The target is a TRASH domain-containing protein from the Parcubacteria group: MSINLKGFLKKAGMHIEPEKKALDVICGMELDPAQVKFHVEHKNEVYYFCSLTCKNHFINNPEKYIG

The starting binder was a 121-residue nanobody: QVQLVESGGGLVQAGGSLRLSCAASGFTSSNYFTRWYRQAPGKEREWVAAISSSVGTTYYADSVKGRFTISRDNAKNTVYLQMNSLKPEDTAVYYCNVAEYRRGFIIDEYWGQGTQVTVSA

The predicted pose of the binder on its target:
Amino acid sequence: MSINLKGFLKKAGMHIEPEKKALDVICGMELDPAQVKFHVEHKNEVYYFCSLTCKNHFINNPEKYIG
Amino acid sequence: QVQLVESGGGLVQAGGSLRLSCAASGFTSSNYFTRWYRQAPGKEREWVAAISSSVGTTYYADSVKGRFTISRDNAKNTVYLQMNSLKPEDTAVYYCNVAEYRRGFIIDEYWGQGTQVTVSA
């Protein structure tokens, strides 16, 4: 089998980006997106948070934490 | 290439203090966290403290809060962990870690070799 099945499935619309570890940009905690309940969409990107407190800090000033 | 060099570990009696250093080189990004982890024999590696590169805010595990202080000297590109009121249960190998991120995801992660801290009763 010369075909890269993972790469092929990603190209066929499963996921465009490789799986990555999410990081709470407020506190630096590594997060599992499948288990985290706090998130927000900002400028077509999804950001994940360990707590409502971190989520609210982000919402109040997103550009401070993402540059 | 990011390089992390830890130093400052050693043997100390309970109640004593040590300051660990993590000298970093090779960074061009302002979006990263420097973190300290520790691993005691037979235990899982545990997060201890973090400091953001951009904002400089600090975060601590409950077990070290009030005793440990993380700080950064940007001119030396070095992060410190000041450990006061040390207890025998603080005995571990301490690792410096850097996580670079973009758009809320870790894009690169680096580990130092570790420095031993031993706290005797």
């Amino acid at each position: 089998m010369s075909i890269n099945l993972k790469g092929f499935l990603k190209k066929a619309g499963m996921h465009i980006e490789p799986e990555k570890k999410a990081l709470d940009v407020i506190c630096g905690m590594e997060l599992d997106p499948a288990q985290v309940k706090f998130h927000v969409e900002h400028k077509n990107e999804v950001y994940y948070f360990c707590s409502l407190t971190c989520k609210n800090h982000f919402i109040n000033n997103p550009e401070k934490y993402i540059g | 290439q990011v390089q992390l060099v830890e130093s400052g570990g050693g043997l100390v009696q309970a109640g004593g203090s040590l300051r660990l250093s993590c000298a970093a080189s090779g960074f061009t990004s302002s979006n990263y966290f420097t973190r300290w982890y520790r691993q005691a024999p037979g235990k899982e590696r545990e997060w201890v403290a973090a400091i953001s590169s951009s904002v400089g805010t600090t975060y601590y595990a409950d077990s070290v809060k009030g005793r440990f202080t993380i700080s950064r000297d940007n001119a030396k590109n070095t992060v410190y962990l000041q450990m006061n009121s040390l207890k025998p249960e603080d005995t571990a190998v301490y690792y410096c870690n850097v996580a670079e991120y973009r758009r809320g995801f870790i894009i690169d992660e680096y580990w130092g070799q570790g420095t031993q801290v031993t706290v005797s009763a």

The target site spanned strand residues K21 to L23, G28 to E30 and E45 to Y48, a loop bearing V25, I26 and C27, and a helix ending in E63, K64 and Y65, followed by I66 and G67. Numbering is sequential along each chain, not by an antibody scheme. All structures and outcomes here are computed predictions, untested by experiment.

The first trial made two swaps in the binder, F33Y in CDR1 and S54F in CDR2. The starting design could not be placed reliably on the target, so neither old residue had known partners. Under these swaps, predicted affinity moved downward. The variant's placement was just as uncertain, leaving no contacts to explain the drop.

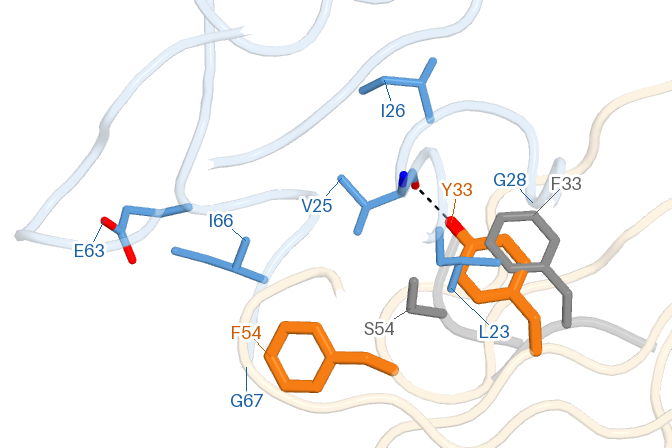
F33Y and S54F with target L23, V25, I26 and I66, showing old side chains in gray, new ones in orange and target residues in blue. The close-ups each come from a single predicted structure, whose polar contacts are dashed; the discussion ignores those that don't recur across predictions.

Trial 2 combined S54V in CDR2 with R103G in CDR3, again from the unplaced starting design. This binder outperformed the start in predicted binding and became the best design so far. It settled into a definite position, with V54 against target Y65 and G103 grazing target V25, E45 and Y47. Valine may have supplied a compact nonpolar contact, and glycine may have let CDR3 approach closely, but their shares could not be separated.

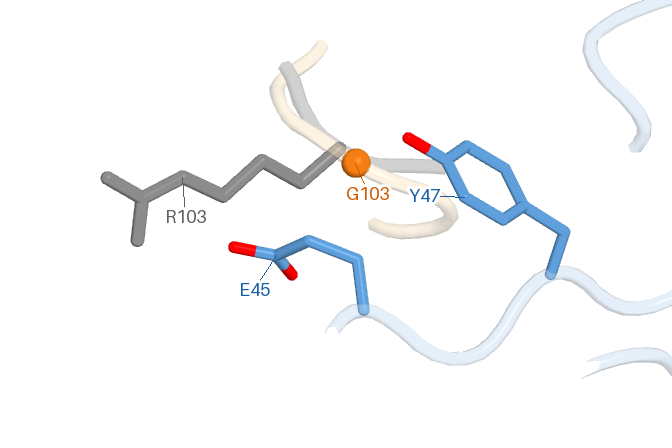
R103G with target E45 and Y47.

Trial 3 made N31D and F105H. N31 in CDR1 had hydrogen-bonded to the backbone of target I66, and F105 in CDR3 had rested on target K20, A22 and Y48. The variant was a weaker predicted binder than the best design so far. D31 only brushed target G67, and H105 made glancing contacts around target A22 and Y48. Aspartate lacks asparagine's hydrogen-bond donor and histidine is more polar than phenylalanine, so either could have been responsible.

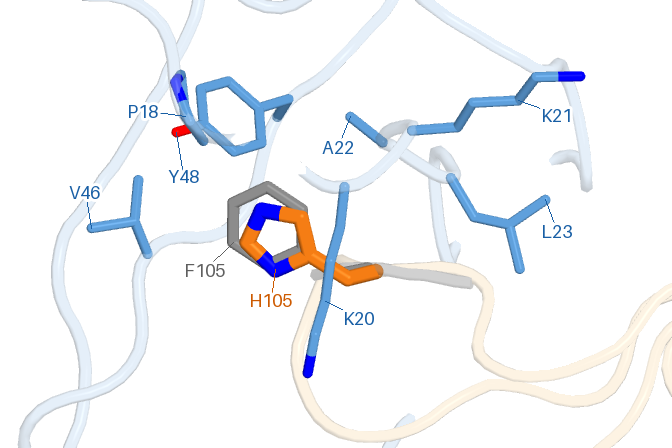
F105H with target K20, A22 and Y48.

Trial 4 changed CDR3 with Y101W, G103H and G104N. Y101 had lain against target L23 and V25 and hydrogen-bonded to the Y65 backbone, G103 had grazed the surface, and G104 had formed a backbone hydrogen bond with target L23. Binding was expected to be weaker than for the best design so far. The model no longer placed the binder reliably, perhaps because three larger side chains crowded a close-fitting loop.

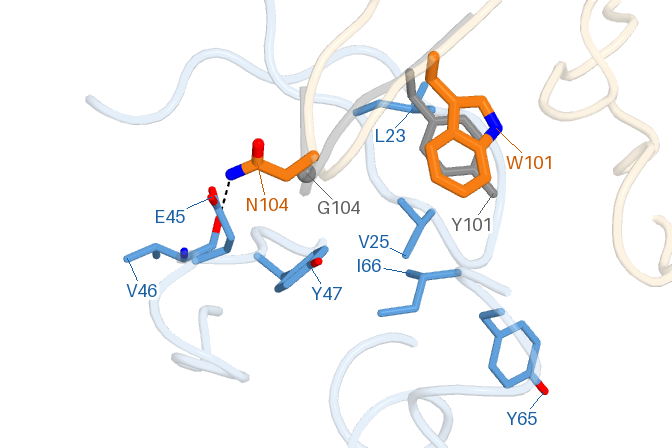
G104N and Y101W with target L23, V25, V46 and Y65.

Trial 5 paired F33I with F105K. F33 had covered target L23 and V25 through G28, while F105 had met target K20, A22 and Y48. The predicted verdict was detrimental. The binder shifted, I33 kept only L23, and K105 scarcely reached target K21, A22 and Y48. Binder R35 and Y59 also lost their hydrogen bonds to the backbone of target G28 and I26. Removing both rings may have loosened the fit, and lysine seemed ill suited beside the target's own lysines.

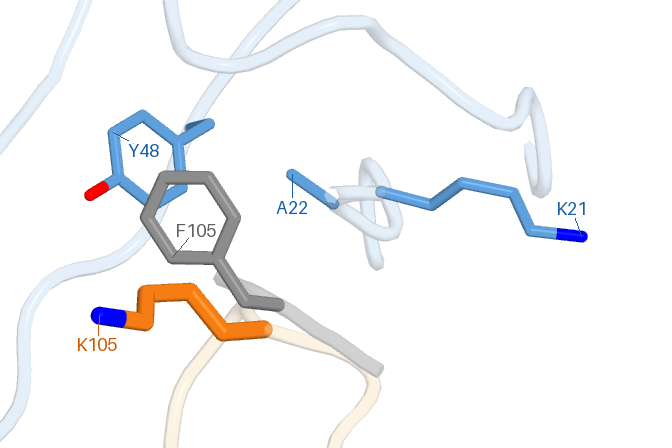
F105K with target K21, A22 and Y48, the earlier binder overlaid on the variant's pose.

Trial 6 was the single swap R35K in CDR1. The arginine had hydrogen-bonded to the backbone of target G28 and formed a salt bridge with E30. Under R35K, predicted affinity moved upward, and the swap was carried forward. K35 kept the hydrogen bond but not the salt bridge, so the contacts did not explain the gain. The slimmer lysine may simply have fitted better.

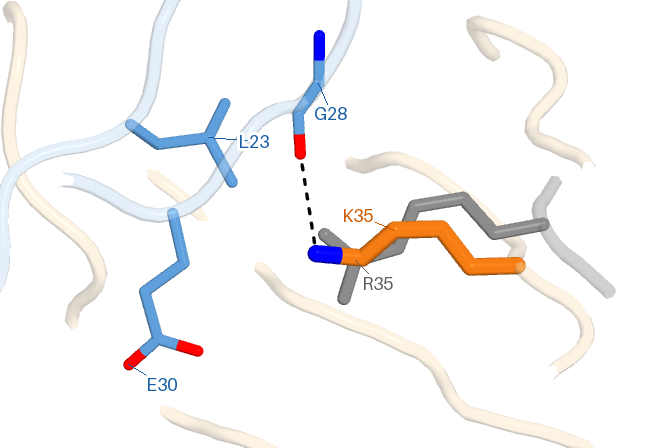
R35K with target L23, G28 and E30.

Trial 7 made F105L, I107Y and E109K in CDR3. F105 had leaned on target K20, A22 and Y48, I107 had no lasting partner, and E109 had paired with target K21 while lying near the like-charged E30. This binder underperformed the best design so far in predicted binding. Binder K109 and K35 both formed salt bridges to E30, but L105 lost K20 and Y107 only skimmed it. Binder contacts with target C27 and Y65 also fell away, and these losses may have outweighed the new charge pairs.

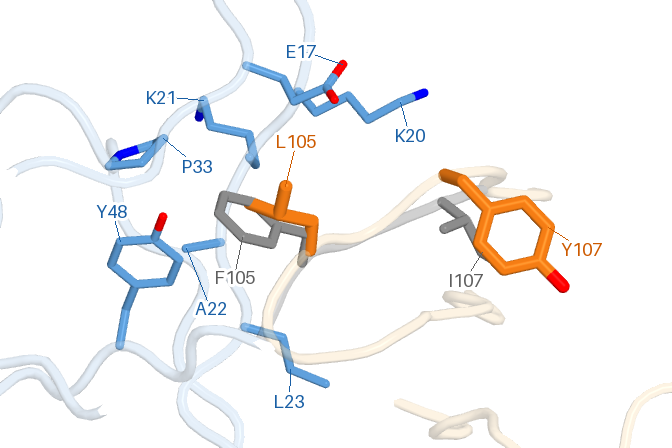
F105L and I107Y with target K20, K21, A22 and Y48.

Trial 8 tested A99R in CDR3, where alanine had made only faint contact with target L23. The variant was a weaker predicted binder than the best design so far. R99 pressed against L23 and formed a salt bridge with target E30, and binder F105 reached target P33. However, binder W47 left target M29, and Y101 lost its hydrogen bond to target Y65. The long side chain may have disturbed the surrounding fit.

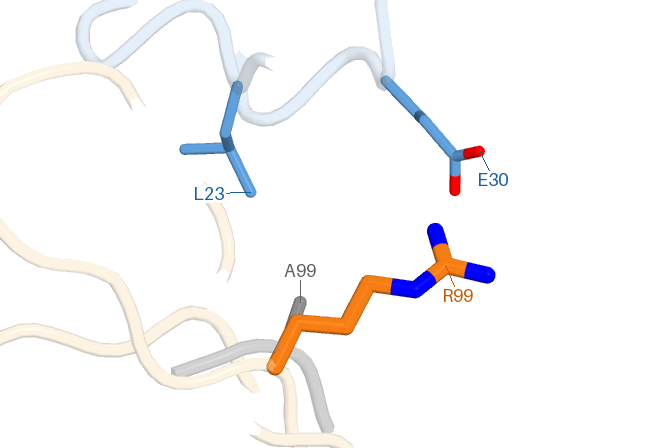
A99R with target L23 and E30.

Trial 9 tested Y101F, removing the hydroxyl from a ring that had contacted target L23 and V25 and hydrogen-bonded to the Y65 backbone. Binding was expected to be about on par with the best design so far, which stayed unchanged. F101 kept both nonpolar contacts, while the hydrogen bond disappeared and binder W47 lost target M29. The hydroxyl apparently added little.

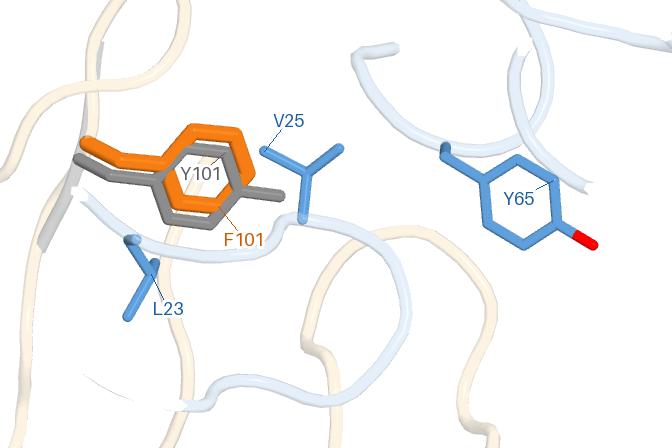
Y101F with target L23, V25 and Y65.

Trial 10 combined S52N and V55Q in CDR2 with Y101F. S52 had lacked a consistent partner, V55 had touched target K64 and Y65, and Y101 sat as before. The predicted verdict was beneficial, and all three swaps were kept. N52 hydrogen-bonded to the backbone of target V25 and Y65, Q55 retained K64, and F101 stayed on L23 and V25. Binder V54 gained target I66, T57 gained Y65 and K35 bridged to E30, though W47 lost M29. Since Y101F alone had been neutral, the gain probably came from the CDR2 pair, plausibly because asparagine could link two stretches of target backbone.

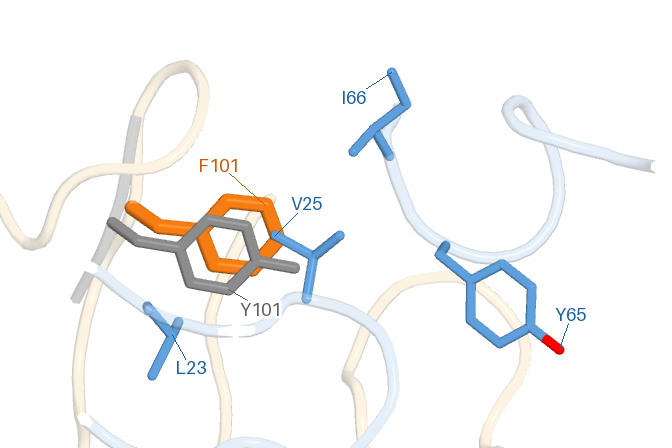
Y101F with target L23, V25, Y65 and I66.

Trial 11 made F33V, T57S and F105Y. F33 had contacted target L23, V25, C27 and G28, T57 in CDR2 had met target K64 and Y65, and F105 had lain against target K20, A22, P33 and Y48. Under these swaps, predicted affinity moved upward, giving a new best design so far. V33 kept all but C27, S57 kept Y65, and Y105 gave up A22 but hydrogen-bonded to Y48. Binder W47 bonded to the target C27 backbone, and N52 and A99 settled against target Y65 and L23, while E109 lost its salt bridge. Smaller side chains may have allowed closer seating and the new hydroxyl may have helped, but no swap was isolated.

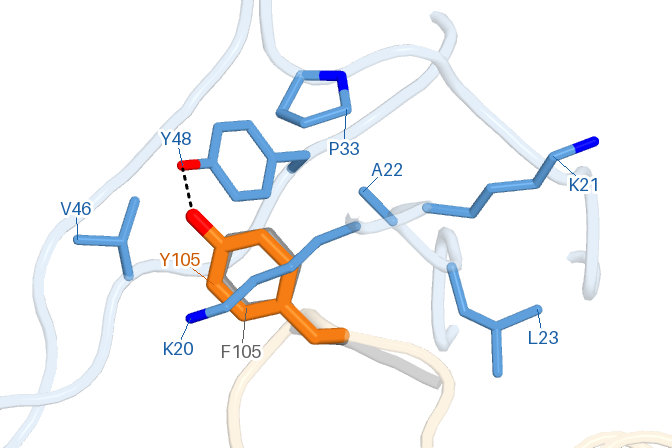
F105Y with target K20, P33 and Y48.

Trial 12 tested I106Y in CDR3. The isoleucine had formed a backbone hydrogen bond with target K21 and nestled among K21, A22, L23 and E30. This binder underperformed the best design so far in predicted binding. Y106 kept all those contacts, but binder K35 lost its salt bridge to E30, suggesting that the larger ring intruded on that pairing.

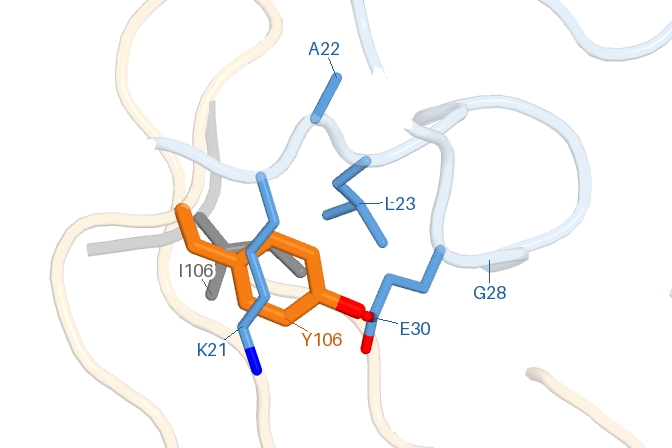
I106Y with target K21, A22, L23 and E30.

Trial 13 tested Q55D, replacing a glutamine that had rested against target K64. The variant was a far weaker predicted binder than the best design so far. It could not be placed reliably, despite the apparent chance to pair with a lysine. Uncharged valine and glutamine had both been accommodated, so a short, charged side chain may have been costly to bury or repelled by target E63.

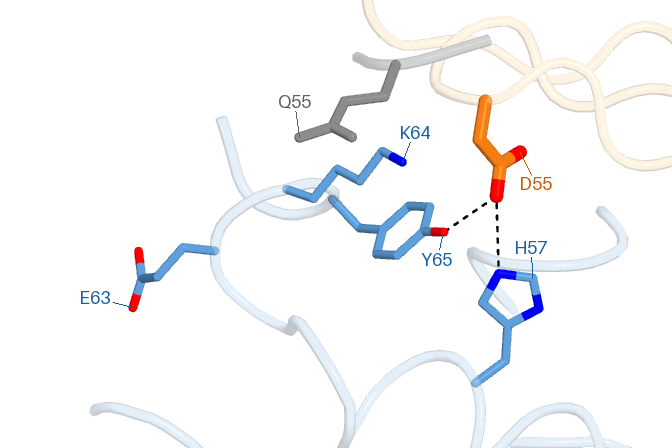
Q55D with target E63, K64 and Y65.

Trial 14 made Y59G, N97F and F101L. Y59 in CDR2 had covered target I26 and C27. In CDR3, N97 had brushed target E30, and F101 had spanned target L23, V25 and I66. Binding was expected to be far weaker than for the best design so far. G59 hardly reached C27, F97 found no stable partner, and L101 kept only L23. Binder N31 lost its hydrogen bond to target G67, and V33 lost V25 and G28. Stripping two rings from a nonpolar surface was the likely cause, though the swaps were not tested separately.

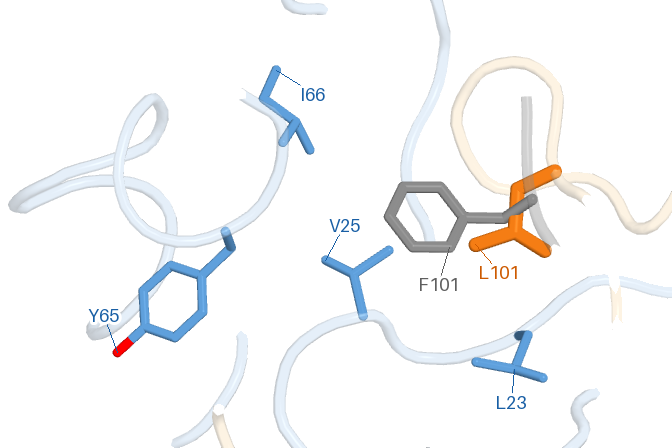
F101L with target L23, V25 and I66.

Trial 15 tested S57I, where serine had sat against target Y65. The predicted verdict was detrimental. I57 still touched Y65, and binder E109 regained target K21. However, binder N52 traded its hydrogen bond to the target V25 backbone for one to K64, and V33 lost V25 and G28. A side chain bulkier than serine or threonine may have nudged the binder away from that loop.

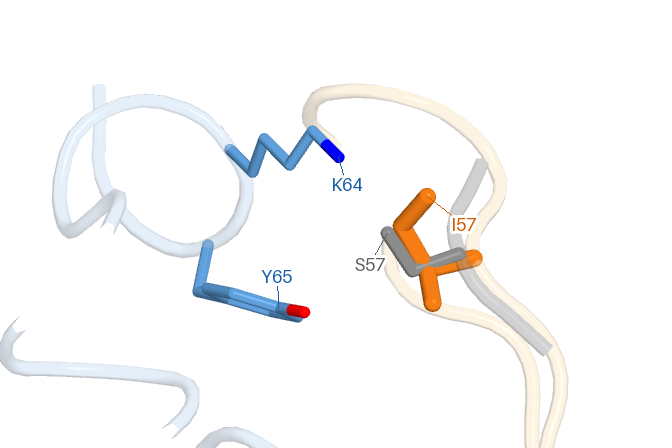
S57I with target K64 and Y65.

Trial 16 tested K35Y. The lysine had lain against target G28, hydrogen-bonded to its backbone and formed a salt bridge with E30. Under K35Y, predicted affinity moved sharply downward. No dependable placement remained. Lysine and arginine had both offered a flexible, positively charged donor, which a rigid, neutral ring probably could not replace.

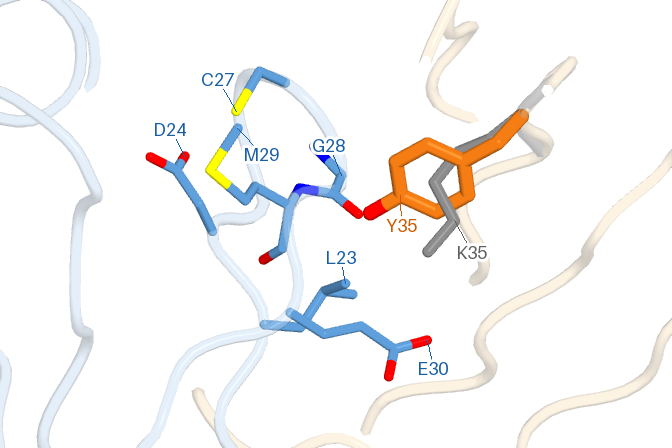
K35Y with target G28, M29 and E30, the variant overlaid on the earlier design's pose.

Trial 17 tested A50S in CDR2, where alanine had just grazed target C27. This binder outperformed the best design so far in predicted binding, and the swap was kept. S50 hydrogen-bonded to the C27 backbone, while binder W47 gave up its own bond there and V33 lost target V25. Serine may have been the better-placed partner for that backbone, at little cost in bulk.

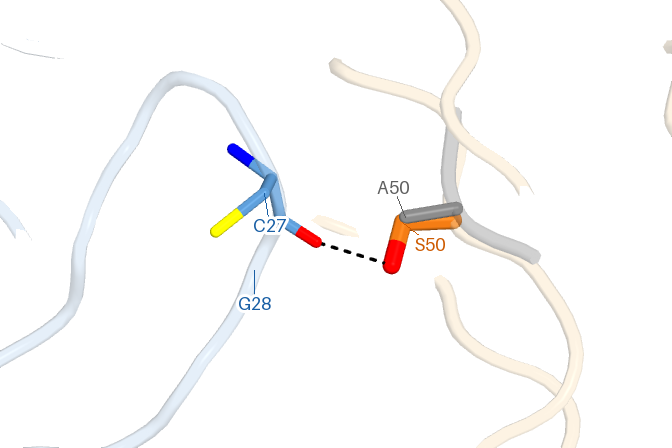
A50S with target C27 and G28.

That variant was the overall best, with a confidently modelled interface and far better predicted binding than the start. It carried F33V, R35K, A50S, S52N, S54V, V55Q, T57S, Y101F, R103G and F105Y.

Its sequence was: QVQLVESGGGLVQAGGSLRLSCAASGFTSSNYVTKWYRQAPGKEREWVASINSVQGSTYYADSVKGRFTISRDNAKNTVYLQMNSLKPEDTAVYYCNVAEFRGGYIIDEYWGQGTQVTVSA

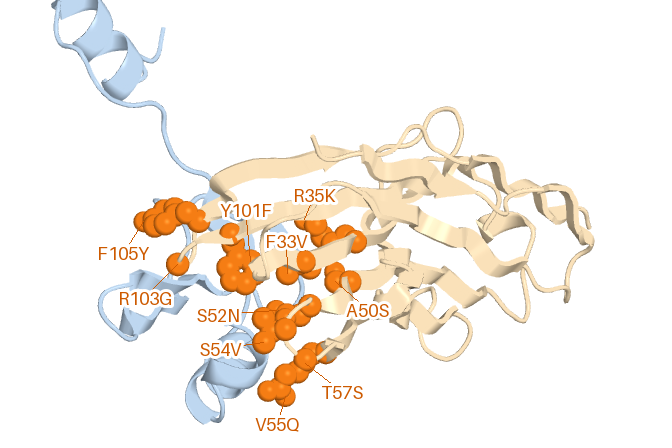
The final complex, with the target in pale blue, the binder in pale orange and side chains that differ from the start as orange spheres.

The predictions favored a binder that combined hydrogen bonds to the target's backbone with closely fitted nonpolar contacts. Binder K35, S50, N52 and N31 engaged the backbone of target G28, C27, V25 and Y65, and G67, respectively, with K35 also pairing with E30. In CDR3, the backbone of G104 and I106 bonded to target K21, L23 and V46. Lysine at 35 and serine at 50 had the clearest support, each having improved predicted binding alone.

The favored design placed aromatic rings at binder 59, 101 and 105, over target I26 and C27, L23 and V25, and Y48, respectively, although evidence for needing those rings came from combined swaps. Compact V33, A99 and I106 surrounded target L23, framework W47 met M29, and uncharged V54, Q55 and S57 lined target K64 and Y65. The predictions argued against tyrosine at binder 35 or 106, aspartate at 55, isoleucine at 57, arginine at 99 and, less certainly, added bulk around the glycines at 103 and 104. Extra salt bridges to target E30 did not pay off when the surrounding contacts suffered.